# An antibody Fv against a Collimonas acyl carrier protein

Target, an acyl carrier protein from Collimonas: MSAADTTTIRIRERVLSILADELAHPGEPLDVYVPISALGADSLDAIELTMEVESELKISFSDDEWFAADMTAMQIVERVVAKVNAV

Starting Fv: VH: QVQLVQSGAEVKKPGSSVKVSCKASGGNFNSYIIGWVRQAPGQGLEWVGSVRPARGKTNYARKFQGRVTITADKSSNIAYMELTSLRFEDTAVYYCARGLSESEGPSLRSTLQDFAVWGQGTTVTVSS VL: QSALTQPPSASGSPGQSVTISCTGTYNDIGRYDYVSWYQQHAGKVPKLMIFEVSKRPSGVPDRFSGSKSGNTASLTVSGLQAEDEADYYCSSPGSRATIRVFGGGTKLTVL

The two are predicted to dock like this:
């Protein structure tokens, strides 16, 4: 496993941990295939999650890259990984 | 139009606690953030923390971490700030403030960070 | 979290322009385009005058303008009027994007 693959796995784990802390019930796995709105998130939650990821990973998203409530956790992870790999 | 009405002035002894309330009226409590900002006599504004009423998510300034608890009761539209282990330097006016709502203009992060409507302030005096 | 530095005072005559600076670091003002400015008259509650560096809330006159260059944000009050005499505070996200910090404030005097 390359150093780049290890870094990507760690980013995915950190992002999923952030999402699970906000959206998952204790003792239940986070459903990564439904929109976060189906998990009870609203547009303000999506905005705050974007800001939390920016802070945690020391990255900055342009306005068109911000998370939305109709995104799945998997789509959010993919966007973050793509952002980190482009930087 | 959302209005914020705060509880009355408090006089407290060092080492005690204070809990200030902030009732929102005329708007959707779940659509914005409630922030708390204090101002000591003759001093500037100092951010204490915030709560998102819809989910109860809080953020606190590092200075207050461990002494402050900010909550919201979305059924009554009341937010609370409790500050414990009071010191003389906690003497200040404590303001609650509502963030910008999405209906008030386009904003990404501004809905969580910019305070468009302010309560009248609650004076907390810590005196022996 | 970082402190934002403002001059403690500023002054101008009616009709003139006055600029108030707010200097931070890359990790707050430099990194984020979310500088805001608040006006506070003596004995009154603060009022949001500028958000997102340069945007005005409804009801704020266009003689209040904001800008940013590097780690320094600026509030410019043109066509200065007596009622502009107040304290002005800048604000920005802190070292964590979810926290907020204020500058120390600038007392604007209209001569």
């Amino acid at each position: 496993m390359s150093a780049a693959d290890t870094t990507t796995i760690r980013i995915r784990e950190r992002v999923l941990s952030i999402l699970a802390d906000e959206l998952a019930h204790p003792g239940e796995p986070l459903d990564v295939y439904v929109p976060i709105s189906a998990l009870g998130a609203d547009s303000l939650d999506a905005i705050e999650l974007t800001m939390e990821v920016e802070s945690e990973l020391k990255i900055s998203f342009s306005d068109d890259e911000w998370f939305a409530a109709d995104m799945t956790a998997m789509q959010i992870v993919e966007r973050v990984v793509a952002k980190v790999n482009a930087v | 139009q959302v209005q914020l009405v705060q509880s009355g002035a408090e006089v407290k002894k060092p080492g005690s606690s204070v809990k200030v309330s902030c009732k929102a009226s005329g708007g959707n409590f779940n659509s914005y953030i409630i922030g708390w900002v204090r101002q000591a006599p003759g001093q500037g504004l100092e951010w204490v923390g915030s709560v998102r009423p819809a989910r109860g998510k809080t953020n606190y300034a590092r200075k207050f971490q461990g002494r402050v608890t900010i909550t919201a009761d979305k059924s009554s539209n009341i937010a609370y700030m409790e500050l414990t282990s009071l010191r003389f330097e906690d003497t200040a006016v404590y303001y609650c403030a509502r963030g910008l709502s999405e209906s008030e203009g386009p904003s990404l992060r501004s809905t969580l960070q910019d305070f468009a409507v302010w309560g009248q302030g609650t004076t907390v005096t810590v005196s022996s | 979290q970082s402190a934002l530095t403002q001059p403690p005072s500023a002054s101008g005559s009616p009709g003139q322009s006055v600029t108030i600076s707010c200097t931070g670091t890359y990790n707050d003002i430099g990194r984020y385009d979310y500088v805001s400015w608040y006006q506070q008259h003596a004995g009154k509650v603060p009022k949001l005058m500028i958000f997102e560096v340069s945007k005005r809330p409804s009801g704020v006159p266009d003689r209040f303008s904001g800008s940013k260059s590097g780690n320094t944000a600026s509030l410019t009050v043109s066509g200065l009027q007596a009622e502009d005499e107040a304290d002005y505070y800048c604000s920005s996200p802190g070292s964590r994007a979810t926290i907020r910090v204020f500058g120390g404030g600038t007392k604007l005097t209209v001569l």

The site centres on the target's helical stretch from Leu44 to Glu56, where hydrophobic Leu44, Ile47 and Met51 lie among acidic residues. Glu22, the Gly40–Asp42 loop and the segment from Lys58 to Trp66 flank it.

Antibody residues are labelled heavy-chain or light-chain and numbered sequentially along each chain; unlabelled residues belong to the target. Each round is compared with the parent, the best design so far. All structures and binding outcomes here are computed, not measured.

## CDR-L3 and CDR-H3 along the helix

In round 1, light-chain p.Thr98Ser scores about level with the parent and is not kept. Threonine only grazes Glu52, and serine grazes Glu48 and Glu52, so the missing methyl group seems to matter little.

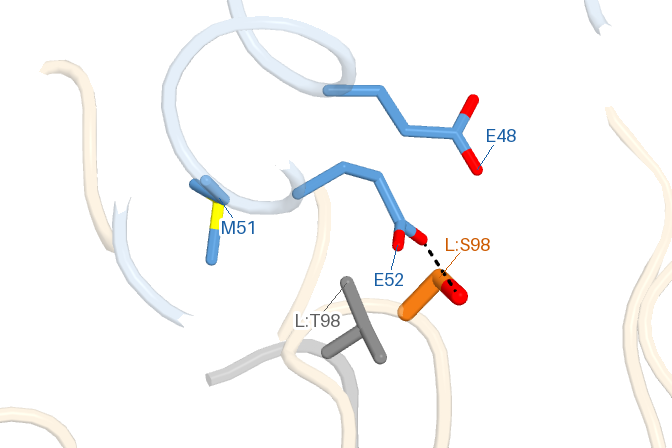
Light-chain p.Thr98Ser near Glu48, Met51 and Glu52, with the old side chain gray, the new one orange and target residues blue. Throughout, dashed lines are the polar contacts of just the one model drawn; the text counts only contacts that most of the models share.

Round 2 brings heavy-chain p.Thr111Val, which also roughly ties, leaving the parent in place. Threonine brushes Leu44 and Ile47, while the similarly sized, nonpolar valine packs against Leu44 without an evident benefit.

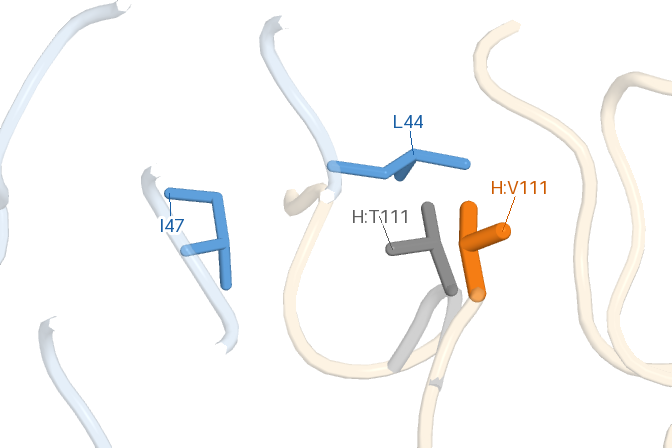
Heavy-chain p.Thr111Val beside Leu44 and Ile47.

Round 3 pairs heavy-chain p.Glu102Met with light-chain p.Ala97Pro, and the score hardly moves; neither is kept. Methionine reaches Ile47 where glutamate had no steady contact, and proline adds Glu52 to alanine's packing on Met51. Losses may offset this: heavy-chain Arg52 trades its Asp42 salt bridge for a hydrogen bond to the Leu44 backbone, and heavy-chain Arg55 loses its bond to Gly40.

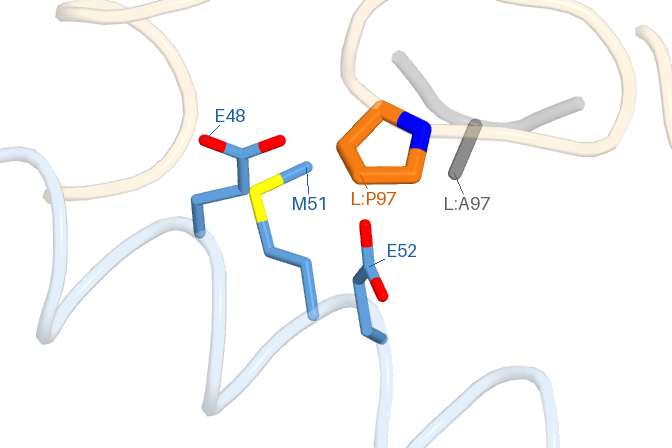
Light-chain p.Ala97Pro near Glu48, Met51 and Glu52, with the old binder laid onto the new pose.

Light-chain p.Ala97Val, in round 4, scores far above the parent and replaces it. Valine keeps the Met51 contact, packs against Glu52 and hydrogen-bonds to it through its own backbone. Heavy-chain Lys57 gains a salt bridge to Asp45, heavy-chain Arg109 bonds to the Phe61 backbone, and heavy-chain Leu112 reaches Met51. The branched side chain probably seats the interface better. Proline packed similarly but lacks a backbone NH, which may explain the difference, though it was not tried alone.

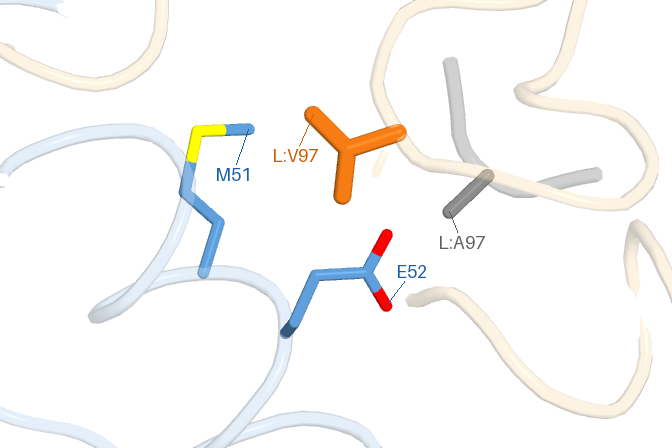
Light-chain p.Ala97Val beside Met51 and Glu52, with the old binder laid onto the new pose.

Round 5 tries light-chain p.Thr98Ser on the new parent, scores about even and is set aside. Threonine now packs against Glu48, whereas serine hydrogen-bonds to it, apparently an equal exchange.

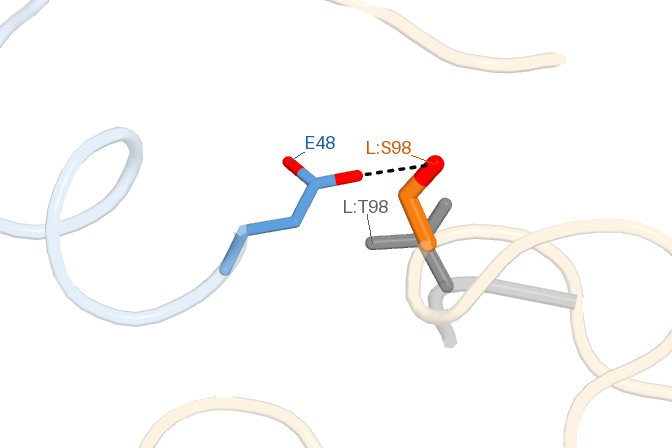
Light-chain p.Thr98Ser beside Glu48.

## CDR-H3 and the hydrophobic patch

With heavy-chain p.Thr111Trp, round 6 scores far below the parent. Tryptophan packs on Ile47, which threonine only skimmed, but heavy-chain Leu112 loses Leu44 and Ile47, and heavy-chain Gln113 loses Met51. The bulky ring seems to displace its neighbours from the patch.

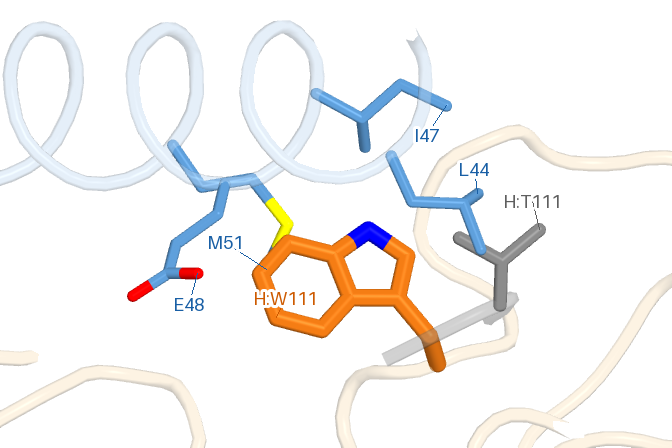
Heavy-chain p.Thr111Trp with Leu44, Ile47, Glu48 and Met51.

Round 7 combines heavy-chain p.Thr111Arg and p.Gln113His and lands far below the parent. Arginine bonds to Ser43 and packs on Leu44, while histidine preserves glutamine's Met51 contact. However, the links from heavy-chain Lys57 to Asp45, heavy-chain Arg109 to Phe61 and light-chain Gly30 to Lys58 disappear. Bulk at heavy-chain 111 is a plausible cause, but the histidine may contribute.

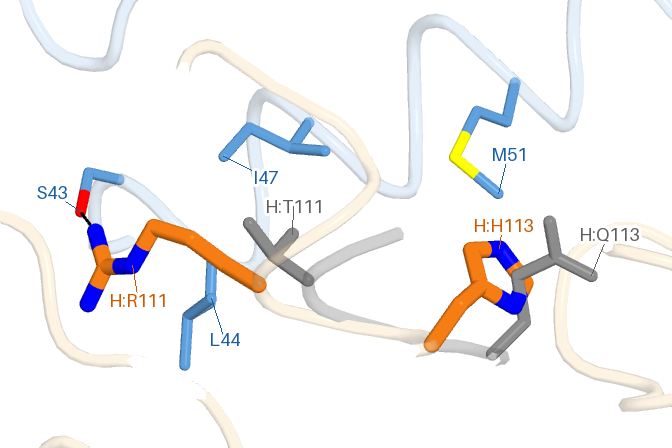
Heavy-chain p.Thr111Arg and p.Gln113His with Ser43, Leu44, Ile47 and Met51.

In round 8, heavy-chain p.Leu112Arg scores far below the parent. Leucine spans Leu44, Ile47, Glu48 and Met51; arginine retains only Met51, from which heavy-chain Arg109 and Gln113 pull away. Even on an acidic target, positive charge appears a poor substitute for a nonpolar side chain here.

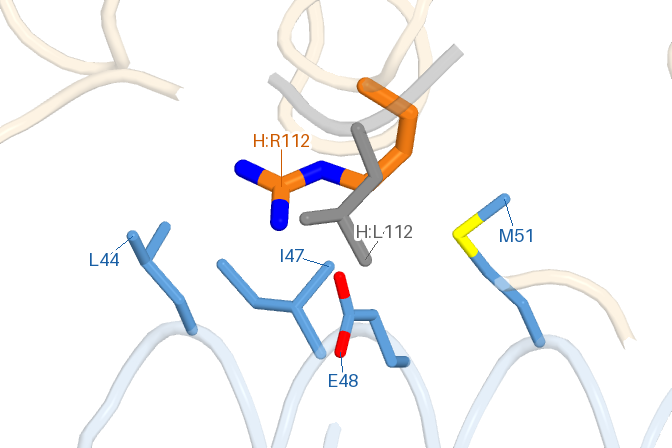
Heavy-chain p.Leu112Arg with Leu44, Ile47, Glu48 and Met51.

Heavy-chain p.Gly105Ala and light-chain p.Thr98Ser leave round 9 about level with the parent, which stays. Neither glycine nor alanine has a steady target contact, and serine again swaps packing on Glu48 for a hydrogen bond.

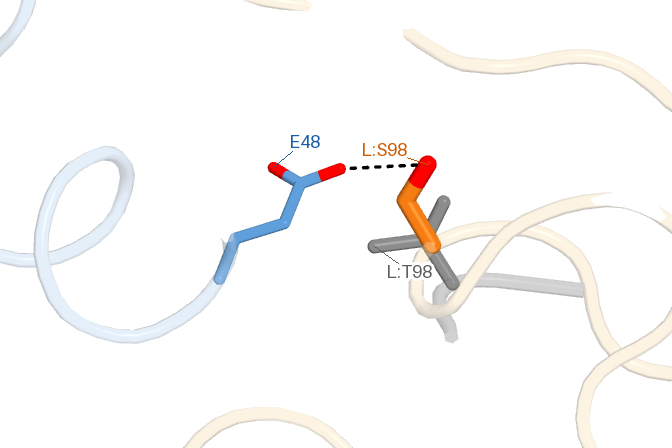
Light-chain p.Thr98Ser next to Glu48.

## CDR-L1, CDR-H1 and CDR-H2

Round 10, heavy-chain p.Asn30Arg with light-chain p.Tyr34Ala, scores far below the parent. Tyrosine packs on Met51 and hydrogen-bonds to its backbone, to Glu54 and to Ser55; alanine does none of this. The arginine loses only asparagine's faint touch on Leu44. Removing the tyrosine is therefore the likelier cause, though it is not isolated.

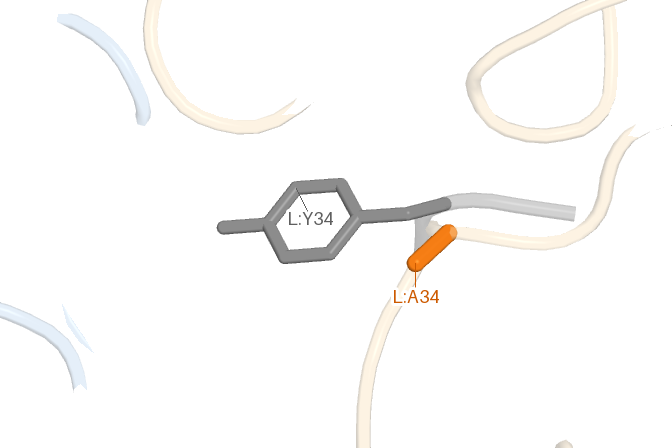
Light-chain p.Tyr34Ala, with the old binder laid onto the new pose and no target residue close enough to draw.

In round 11, heavy-chain p.Ser31Asn and p.Arg52Ser together fall far below the parent. The original arginine lies against Leu44 and forms salt bridges with Asp45 and Glu48, while the original serine merely grazes Leu44. Neither replacement holds a steady contact, and the pose shifts. The arginine is probably an anchor, although the edits cannot be separated.

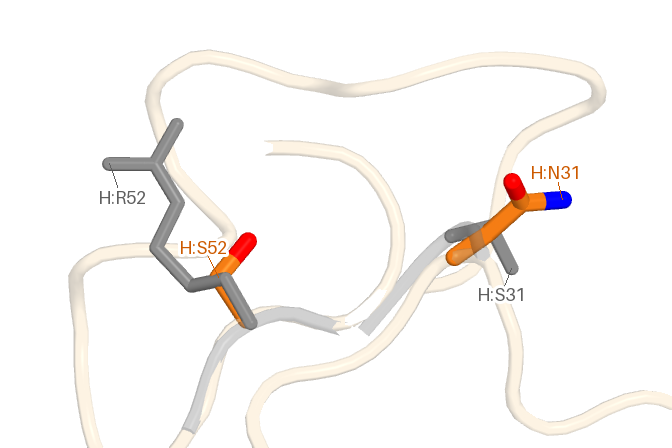
Heavy-chain p.Arg52Ser and p.Ser31Asn, with the old binder laid onto the new pose and no target residue within drawing range.

Heavy-chain p.Arg55Ser scores much the same as the parent in round 12 and is not adopted. Arginine bonds to the Gly40 backbone and packs on Asp42; serine just skims Asp42. These loop contacts appear dispensable.

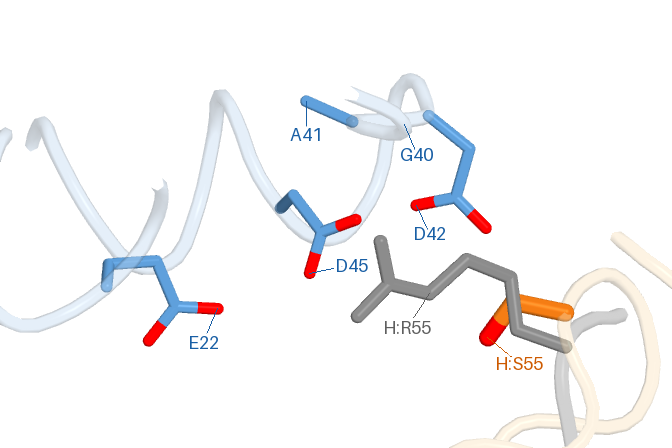
Heavy-chain p.Arg55Ser near Glu22, Gly40, Ala41, Asp42 and Asp45.

## CDR-H3 around Ile47

Round 13 joins heavy-chain p.Leu108Arg to light-chain p.Gly94Glu and scores above the parent, so both carry forward. Arginine keeps leucine's packing on Ile47 and Trp66 and adds a hydrogen bond to the Asp63 backbone, as suits a long side chain with a polar tip. Heavy-chain Glu102 also settles against Ile47. Light-chain 94 has no steady target contact before or after, but an indirect contribution remains possible.

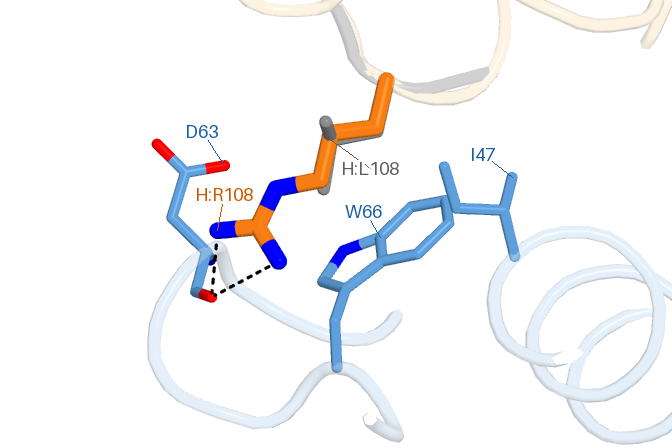
Heavy-chain p.Leu108Arg with Ile47, Asp63 and Trp66.

Heavy-chain p.Ser31Thr and p.Asp114Gly put round 14 below the new parent. Only serine's slight touch on Leu44 is lost directly, so the edited residues' contacts explain little. Elsewhere, heavy-chain Glu102 leaves Ile47 and heavy-chain Leu112 leaves Leu44, perhaps because glycine loosens the loop.

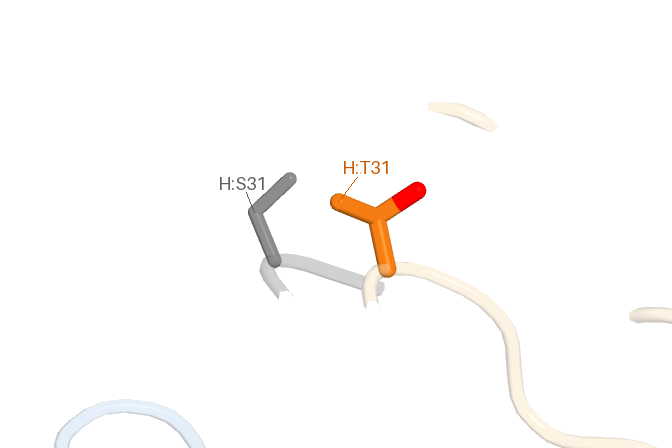
Heavy-chain p.Ser31Thr, with no target residue near enough to draw.

Round 15 tests heavy-chain p.Thr111Leu, which scores below the parent. Leucine turns threonine's glancing contact with Leu44 into packing, but heavy-chain Glu102 loses Ile47 and light-chain Tyr34 loses its Ser55 bond. Taken with the earlier variants, this suggests room for valine but little more.

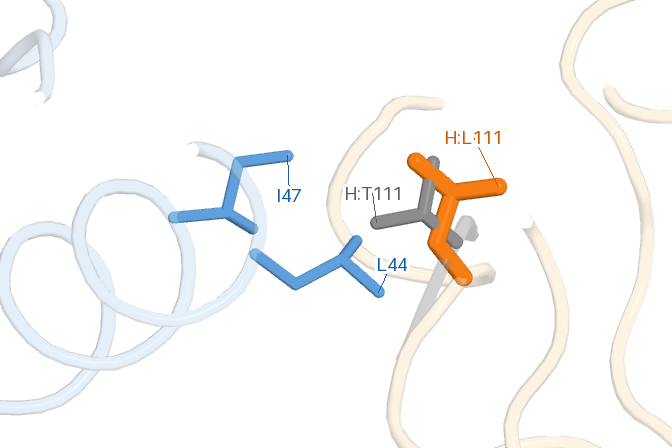
Heavy-chain p.Thr111Leu beside Leu44 and Ile47.

In round 16, heavy-chain p.Thr111Leu plus light-chain p.Arg100Lys likewise scores below the parent. Leucine brings the same gain and losses, and light-chain Tyr34 also drops its bond to the Met51 backbone. Light-chain 100 has no steady target contact with either residue, and leucine alone could account for the decline.

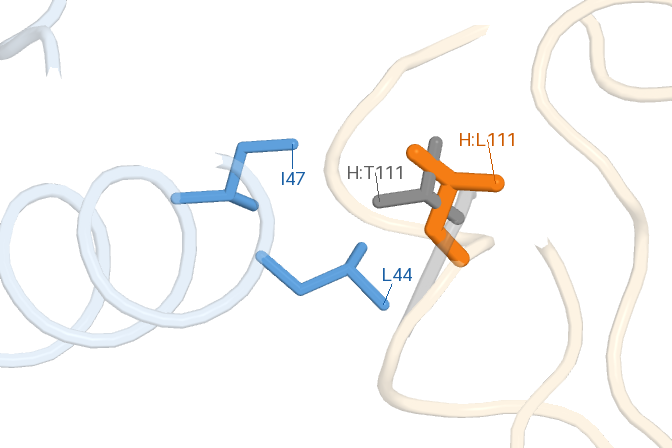
Heavy-chain p.Thr111Leu next to Leu44 and Ile47.

## The helix from Glu48 to Ser55

Light-chain p.Tyr32Asn takes round 17 below the parent. Asparagine still packs on Ser55 but lacks tyrosine's hydrogen bond to Glu52, probably because it is too short. Light-chain Arg96 replaces light-chain Arg31 in a salt bridge to Glu52, and light-chain Tyr34 loses its Ser55 bond.

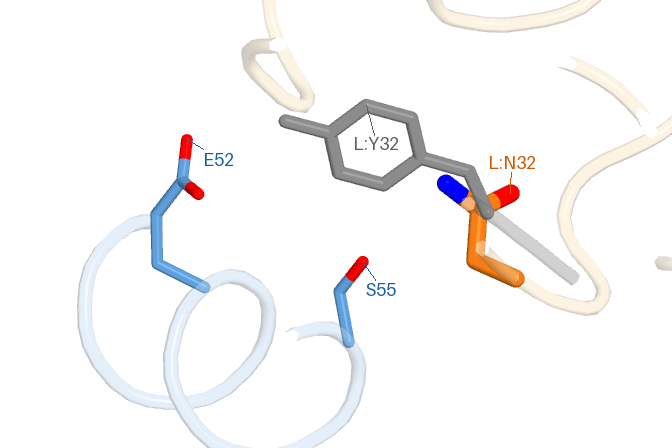
Light-chain p.Tyr32Asn beside Glu52 and Ser55.

Round 18 couples heavy-chain p.Pro53Val with light-chain p.Thr98Ser and scores below the parent. Serine again bonds to Glu48, a swap that was neutral on earlier parents, so suspicion falls on the valine. Neither proline nor valine steadily contacts the target, but proline may hold CDR-H2 in shape. Heavy-chain Arg55 loses its packing on Gly40, and heavy-chain Glu102 and Arg108 leave Ile47.

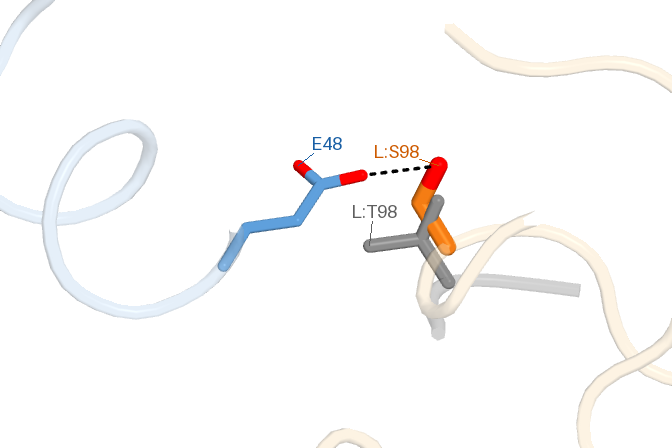
Light-chain p.Thr98Ser with Glu48.

## The whole interface

The best design comes from round 13 and carries light-chain p.Ala97Val and p.Gly94Glu with heavy-chain p.Leu108Arg. It scores far above the starting Fv, with a confidently predicted interface.

Final Fv: VH: QVQLVQSGAEVKKPGSSVKVSCKASGGNFNSYIIGWVRQAPGQGLEWVGSVRPARGKTNYARKFQGRVTITADKSSNIAYMELTSLRFEDTAVYYCARGLSESEGPSRRSTLQDFAVWGQGTTVTVSS VL: QSALTQPPSASGSPGQSVTISCTGTYNDIGRYDYVSWYQQHAGKVPKLMIFEVSKRPSGVPDRFSGSKSGNTASLTVSGLQAEDEADYYCSSPESRVTIRVFGGGTKLTVL

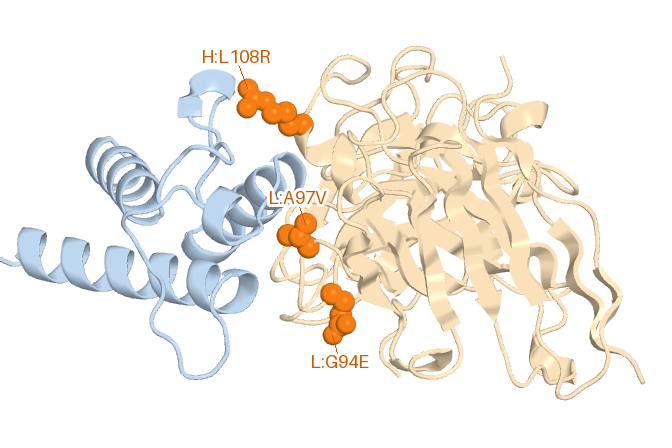
The final complex, with the target pale blue, the binder pale orange and side chains that differ from the start as orange spheres.

The predictions favor a nonpolar centre: heavy-chain Leu112 over Leu44 and Ile47, and light-chain Val97 against Met51 and Glu52, the edit with the clearest benefit. Around it, they favor long basic side chains, with heavy-chain Arg52 and Lys57 facing Asp45 and Glu48, and heavy-chain Arg108 and Arg109 reaching Trp66. Light-chain Tyr32 and Tyr34 supply rings and hydrogen bonds along Met51 to Ser55. Support for heavy-chain Arg52 and Arg108 and light-chain Tyr34 comes from paired edits, while heavy-chain Lys57 and Arg109 were never varied.

Serine is tolerated at heavy-chain 55 and light-chain 98. The predictions disfavor bulk at heavy-chain 111, arginine at heavy-chain 112, shortening those tyrosines and, less certainly, replacing heavy-chain Pro53 or Asp114. A new contact is not expected to help if it pushes neighbouring residues off the hydrophobic patch.